Engineer: The target is the chi subunit of DNA polymerase III from Gammaproteobacteria: MTPPRVDFYVLSTSGVADVPQMACRITEKAWKSGHRVFVHTGARFTASQMDNLLWTFRAEGFVPHTVYATAANEDQYPVLVGAGSEPEGELDVVINLGDGVIPFLARCDRIVEIVADNAEDRESGRQRYRLYREKGCSLHTHRL

The starting design is a 70-residue minibinder: MTLEEWERESAENIEYAIRNFDDPAFLVRAAEVFLERARARGSPELIRLIVETFGGKPELRADVERLAAQ

Modelled complex:
Amino acid sequence: MTPPRVDFYVLSTSGVADVPQMACRITEKAWKSGHRVFVHTGARFTASQMDNLLWTFRAEGFVPHTVYATAANEDQYPVLVGAGSEPEGELDVVINLGDGVIPFLARCDRIVEIVADNAEDRESGRQRYRLYREKGCSLHTHRL
Amino acid sequence: MTLEEWERESAENIEYAIRNFDDPAFLVRAAEVFLERARARGSPELIRLIVETFGGKPELRADVERLAAQ
């Protein structure tokens, strides 16, 4: 199993979106490109918050999704939202809104990390970047 | 975005939802969101389309009628 590609999106003060908004935009783009997406949530950005934002972030948009609760219903949704246990099956893209590196690196093709424009987030992002590099992931940075 | 462009993209999303999903709870939530947007933008044509499309399914009809009456 090849380690995933990791894309870091580094936001700026002059940017048009904050972290949750950018996560929704990236999710929509990935789904429309034919990918199954898992929005991995945590304490700072909760599953409930992201569920609601995916319905509302773009007035003309539609991102079919559900909060991950059981394996029985999740197969029909291209986008899953949740924390804790990883979904069944392979994941094309994981949007990491949790508090550290995701624990299931071997189960996904691509990880998306989003770094807010503040010192605490940049330091946390640098730490995650180093860990992914140590795990052998290919790393790409996008300054927004 | 013009009203016409917005209505066209919205109609495509409405059609995609009804064609590709059969979970009644999800479809009722989608109809609710589409209706809220159509009211906010002032589109009677989209309101009618949503009610006809989602309300055309017997399992959704009561919920869609309730949502439309709001």

Where do they meet?

Analyst: The binder's first two helices and their connecting loop cover target loop residues R58 to F62, P64, Y77 and P78, along with nearby W31, N52, W55, T56, H65 and Q76. All structures and binding outcomes here are computed predictions, not laboratory measurements. Each mutant is compared with the template, the best design so far.

Engineer: Take the binder mutations A17Y and R37I. A17 rests against target F62, while R37 hydrogen-bonds to the backbone of target W55, R58, A59 and G61.

Analyst: The mutant scores far below the template, with no reliable placement on the target. Isoleucine cannot make those side-chain hydrogen bonds, and tyrosine may be too big for alanine's space. Either could be responsible.

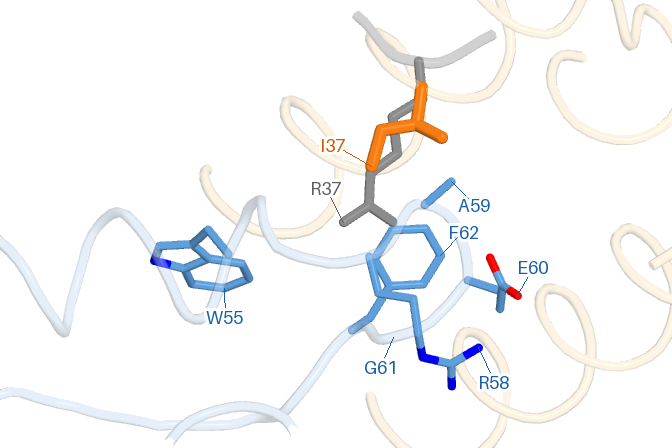
R37I beside target W55 and R58 to F62, with the old side chain gray, the new one orange and target residues blue. Throughout, dashed lines are the polar contacts of just the one model drawn; the text goes by what most predictions agree on, which may be fewer bonds.

Engineer: What about D23E and R37K? In the binder's loop, D23 hydrogen-bonds to target Y77, and R37 on helix 2 holds that stretch of backbone.

Analyst: The modelled interface improves, and this becomes the template. E23 keeps the Y77 bond. K37 bonds to the backbone of W55, R58 and G61 and still lies against A59. Both charges are preserved, so the new shapes may fit better, though the contacts show no clear cause.

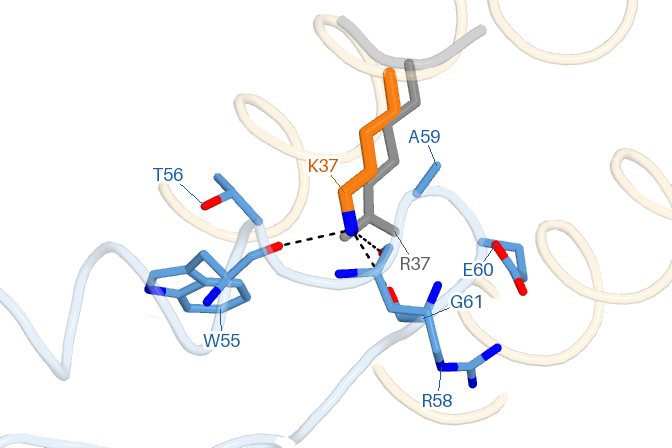
R37K with target W55, T56 and R58 to G61.

Engineer: Consider E9R with V33L. Binder E9 forms a salt bridge with target R58 but also lies against the like-charged E60. V33 touches target W55.

Analyst: That pair is expected to hurt. R9 only grazes E60, while L33 stays on W55. Arginine may trade one repulsion for another by putting positive charge near R58, although the larger leucine could contribute.

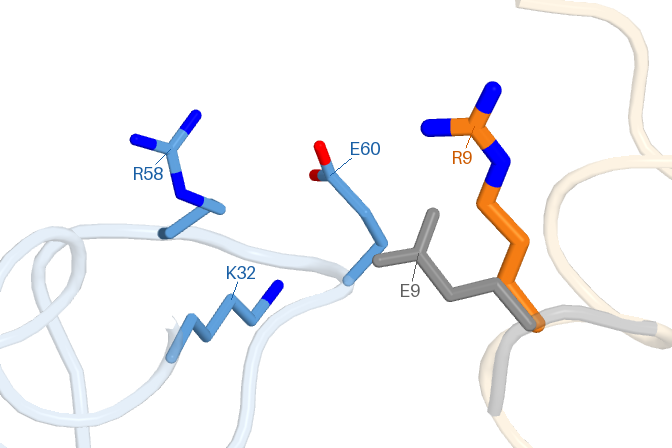
E9R near target K32, R58 and E60.

Engineer: And W6F with E9Q? Both old residues sit on helix 1 against target E60, with E9 also paired to R58.

Analyst: This mutant outperforms the template in silico and replaces it. F6 touches A59 as well as E60, and Q9 stays on E60 without the salt bridge. A neutral amide may suit a spot between opposite charges, but the smaller ring could also explain the gain.

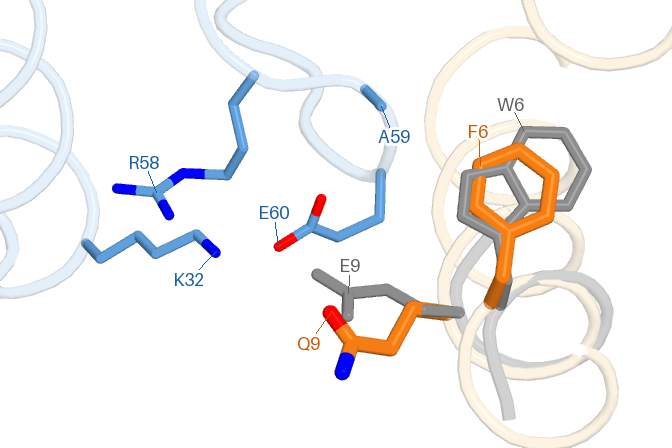
E9Q and W6F with target K32, R58, A59 and E60.

Engineer: How do F26V and A30K fare? On helix 2, F26 nestles among target W55, F62, P64 and Y77, and A30 faces W55.

Analyst: The modelled interface deteriorates sharply, leaving no dependable pose. Valine probably cannot fill the ring's space, and lysine brings length and charge where a methyl group met tryptophan.

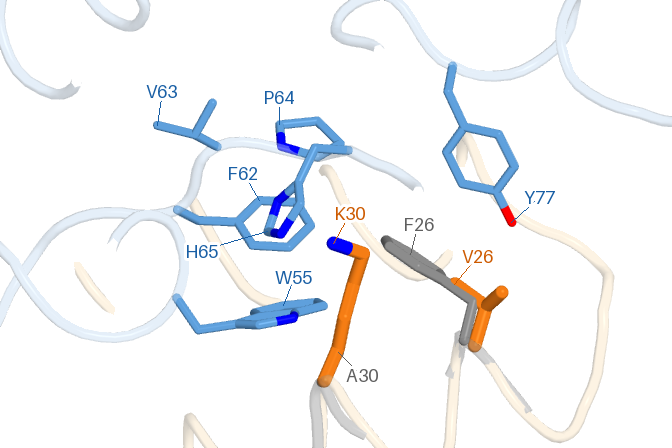
F26V and A30K, overlaid on the template's pose, with target W55, F62, P64 and Y77.

Engineer: Suppose we make Y16W and A30E. Binder Y16 lies against target W31 and F62, and A30 against W55.

Analyst: It underperforms badly in silico, and its position on the target is uncertain. A carboxylate pressed against W55 is a plausible cause, as is crowding by the bigger ring at 16.

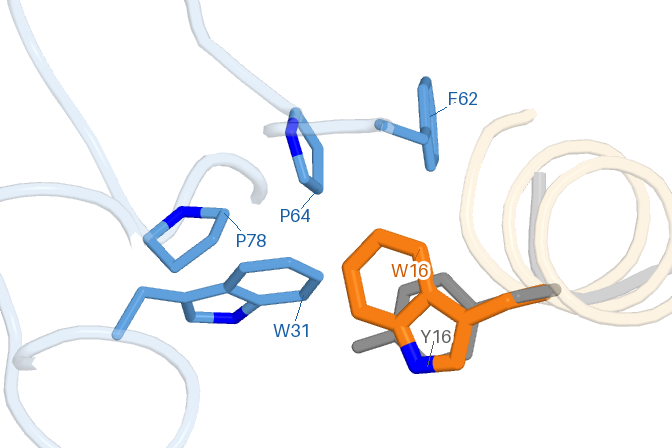
Y16W, overlaid on the template's pose, with target W31, F62, P64 and P78.

Engineer: What happens with F21Y and R29M? Loop residue F21 touches target F62, P64, Q76, Y77 and P78, while R29 lies on W55.

Analyst: The mutant scores well below the template and docks differently. Y21 merely brushes target W31 and K32, and M29 moves to P64. The added hydroxyl may fit poorly in F21's largely nonpolar niche, but losing arginine's contact with W55 may matter too.

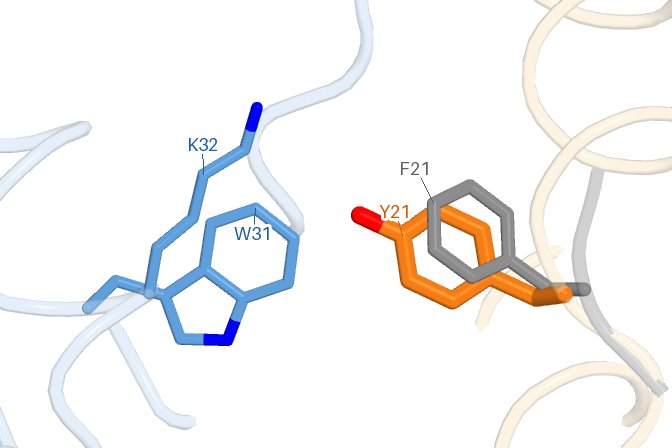
F21Y near target W31 and K32, with the template overlaid on the mutant's pose.

Engineer: Then M1I and F34L? M1 touches target E60, and F34 meets F62 from helix 2.

Analyst: These are expected to hurt. Both new residues keep their partners, but binder Y16 and A17 lose F62. Binder N13 shifts its backbone bond from E60 to F62, and Y16 gains a bond to W31. Perhaps the smaller leucine alters how helix 1 settles around F62.

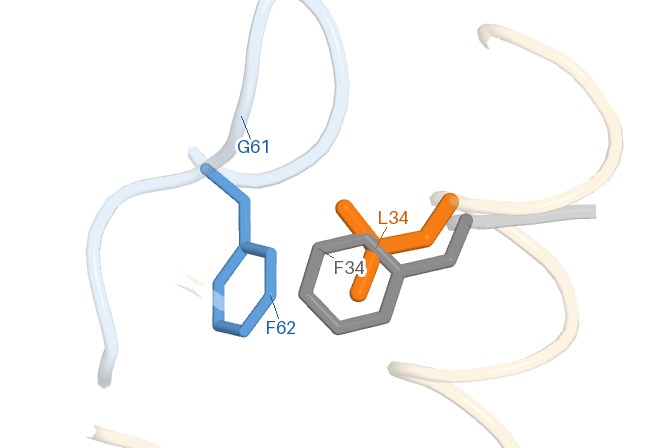
F34L beside target G61 and F62.

Engineer: Take A30I and K37Y. A30 sits on target W55, and K37 bonds to the backbone of W55, R58 and G61.

Analyst: The mutant falls far below the template in silico, with no trustworthy pose. Tyrosine is unlikely to replace an ammonium group among several backbone oxygens. Isoleucine is nonpolar, but may still be too bulky at 30.

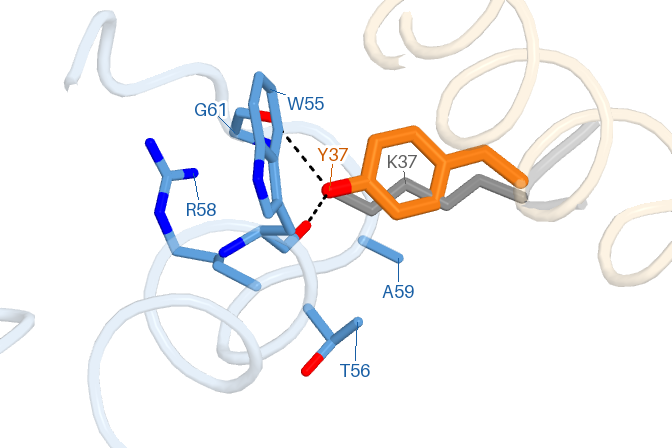
K37Y with target W55, T56, R58, A59 and G61.

Engineer: What of M1S and F21R? M1 rests on target E60, and F21 spans F62, P64 and Q76 to P78.

Analyst: The modelled interface deteriorates. S1 scarcely reaches E60. R21 touches Y77 and bonds to the Q76 backbone, which probably does not make up for the lost nonpolar contacts.

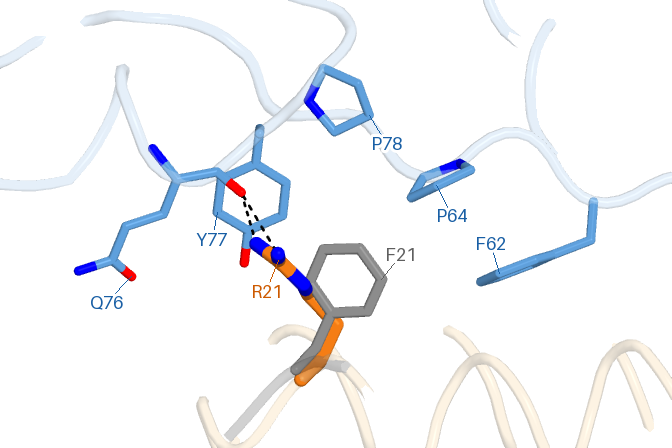
F21R with target F62, P64, Q76, Y77 and P78.

Engineer: How about Y16H and N20D on helix 1? Y16 contacts target W31 and F62, whereas N20 only skims Q76.

Analyst: It scores about level with the template, which stays. H16 keeps both aromatic partners, and D20 makes no lasting contact. Binder R29 gains a bond to target N52, while F21 loses P78. A smaller ring seems adequate at 16.

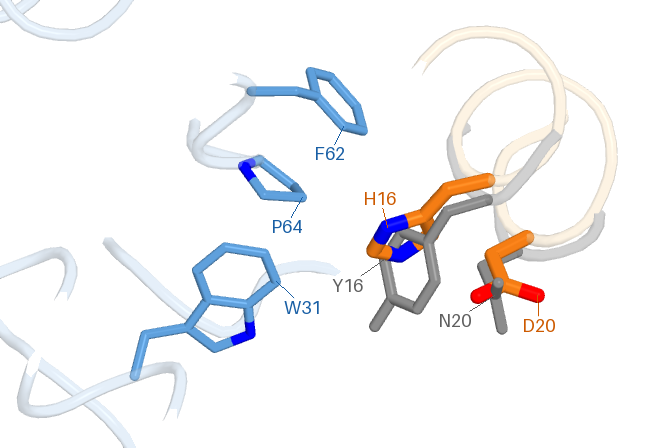
Y16H and N20D with target W31, F62 and P64.

Engineer: Consider F21Y with F26V. The two phenylalanines share target F62, P64 and Y77, and F26 also covers W55.

Analyst: The pair is expected to hurt considerably. V26 hardly touches W55. Y21 takes over F26's partners and bonds to the backbone of target H65, but binder E23 loses its Y77 bond. One ring apparently cannot do the work of two.

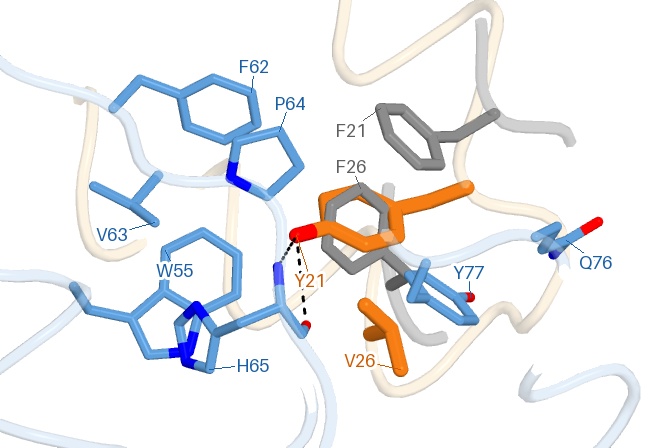
F21Y and F26V with target W55, F62 to H65, Q76 and Y77.

Engineer: And A17T with F21V? A17 touches target F62, as does F21, which extends across P64 and Q76 to P78.

Analyst: This underperforms heavily in silico. V21 retains only Y77, and T17 makes little contact with F62. Binder N13 and Y16 stop lying against F62, though S10 and Y16 find new hydrogen bonds. Those seem a poor exchange for covering that exposed ring.

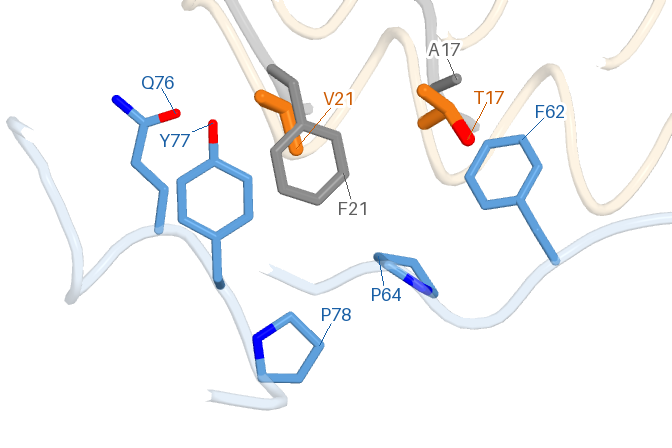
F21V and A17T with target F62, P64, Q76, Y77 and P78.

Engineer: What about F21L and F26W, again changing the rings that meet target F62, P64 and Y77?

Analyst: The modelled interface deteriorates greatly. L21 keeps F62 and P64, while W26 leaves W55 and F62 to lie on P64 and Q76 to P78. Binder N13, Y16 and A17 lose their packing on F62, with the first two turning to target K32. Shrinking one side chain and enlarging the other seems to shift the whole fit.

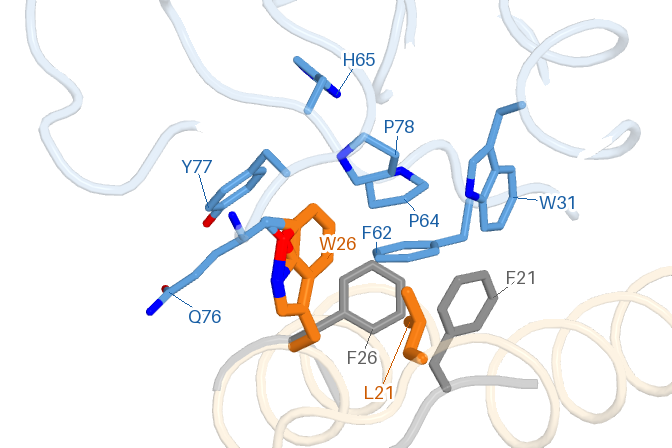
F26W and F21L with target W31, F62, P64 and Q76 to P78, the template overlaid on the mutant's pose.

Engineer: Take Y16F and A17V. Both old residues contact target F62, and Y16 also touches W31.

Analyst: The mutant scores below the template. Those contacts survive, but binder F21 loses P78 and F26 loses P64. Valine's bulk may nudge the binder outward, although the missing hydroxyl cannot be ruled out.

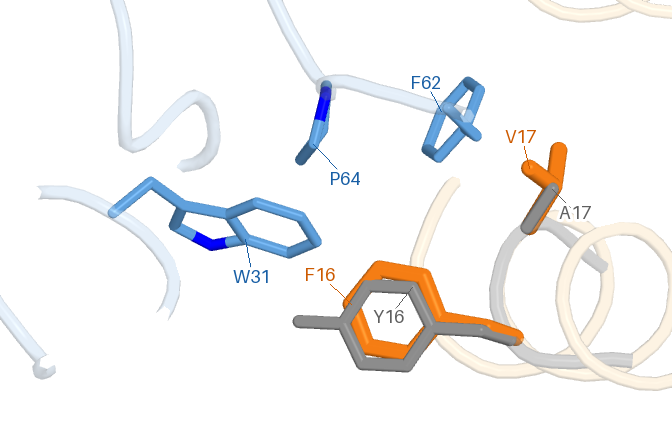
Y16F and A17V with target W31, F62 and P64.

Engineer: How do F21L and E23N do? F21 reaches from target F62 to P78, and E23 hydrogen-bonds to Y77.

Analyst: They are expected to hurt a great deal. L21 holds only F62 and P64, and N23 just brushes Q76 and Y77. The binder's loop likely loses its grip on that edge of the site.

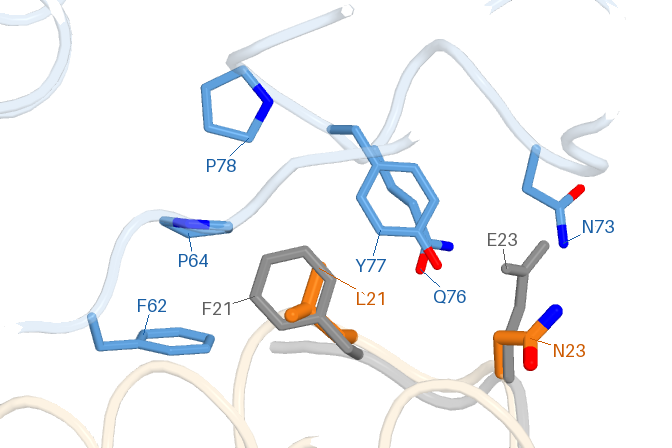
F21L and E23N with target F62, P64, Q76, Y77 and P78.

Engineer: Suppose A17G accompanies F21Y. A17 sits on target F62, and F21 touches F62, P64 and Q76 to P78.

Analyst: It scores far below the template. G17 nearly loses F62 and Y21 keeps only F62 and P64, though binder K37 adds a bond to the A59 backbone. Glycine removes a packing methyl and may loosen the helix, while tyrosine again fails to reproduce phenylalanine's contacts.

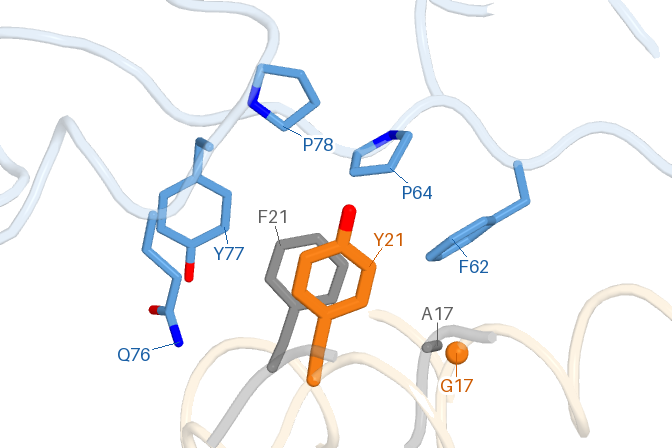
F21Y and A17G with target F62, P64, Q76, Y77 and P78.

Engineer: What if E23D and K37R restore the starting residues? E23 bonds to target Y77, and K37 to the backbone of W55, R58 and G61.

Analyst: The mutant underperforms in silico. D23 keeps the Y77 bond, and R37 even adds one to the A59 backbone, so the contacts do not explain the loss. It agrees with the earlier preference for E23 and K37 together, without separating them.

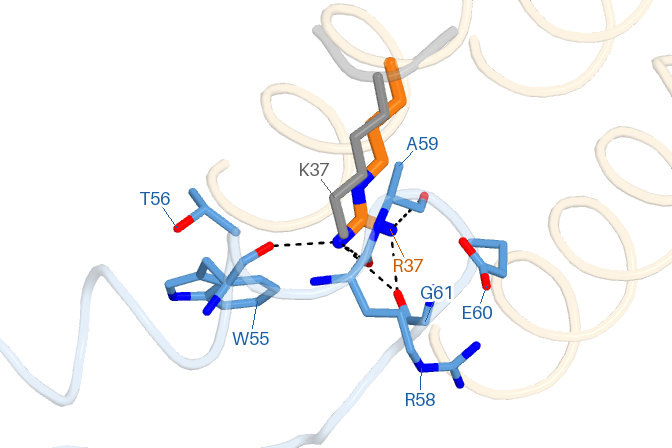
K37R with target W55, T56 and R58 to G61.

Engineer: And N20H with D22Q? N20 grazes target Q76, and D22 hydrogen-bonds to it.

Analyst: The modelled interface is essentially unchanged, so the template stays. Neither new residue makes a persistent contact, suggesting that the bond to Q76 contributes little.

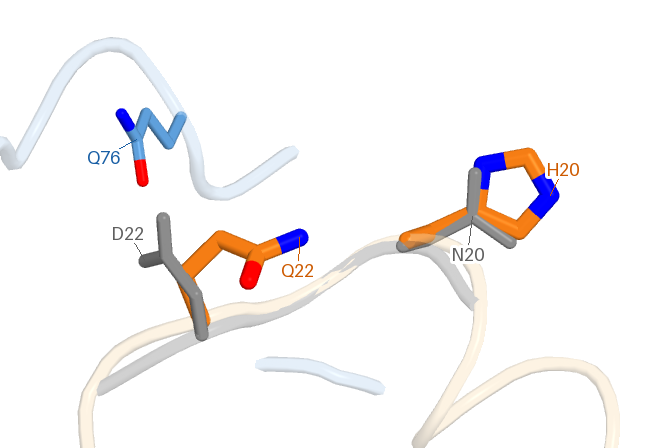
D22Q and N20H near target Q76.

Engineer: Which design comes out best?

Analyst: The one carrying W6F, E9Q, D23E and R37K, which scores above the start and has a confidently predicted interface: MTLEEFERQSAENIEYAIRNFDEPAFLVRAAEVFLEKARARGSPELIRLIVETFGGKPELRADVERLAAQ

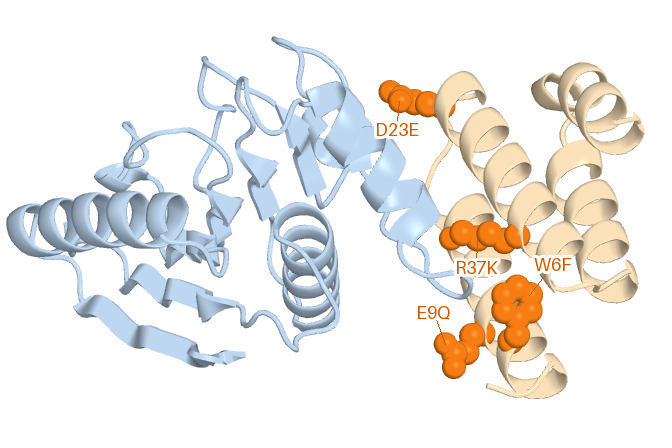
The final complex, with the target pale blue, the binder pale orange and side chains that differ from the start as orange spheres.

Engineer: So what does this target want from a binder?

Analyst: The predictions favor close nonpolar packing around target W55, F62, P64 and Y77. That means phenylalanines at binder 21, 26 and 34, alanines at 17 and 30, and a modest ring such as tyrosine or histidine at 16. They favor lysine at 37 to meet the target's backbone, together with glutamate at 23 for Y77. Beside R58 and E60, they prefer F6 paired with neutral Q9. Positions 20 and 22 look tolerant.

The mutations came in pairs, so these individual preferences are inferences. The modelled results argue against resizing or adding polarity to the rings at 21 and 26, crowding the alanines, or putting isoleucine or tyrosine at 37. They also discourage trading nonpolar contact around F62 for extra hydrogen bonds.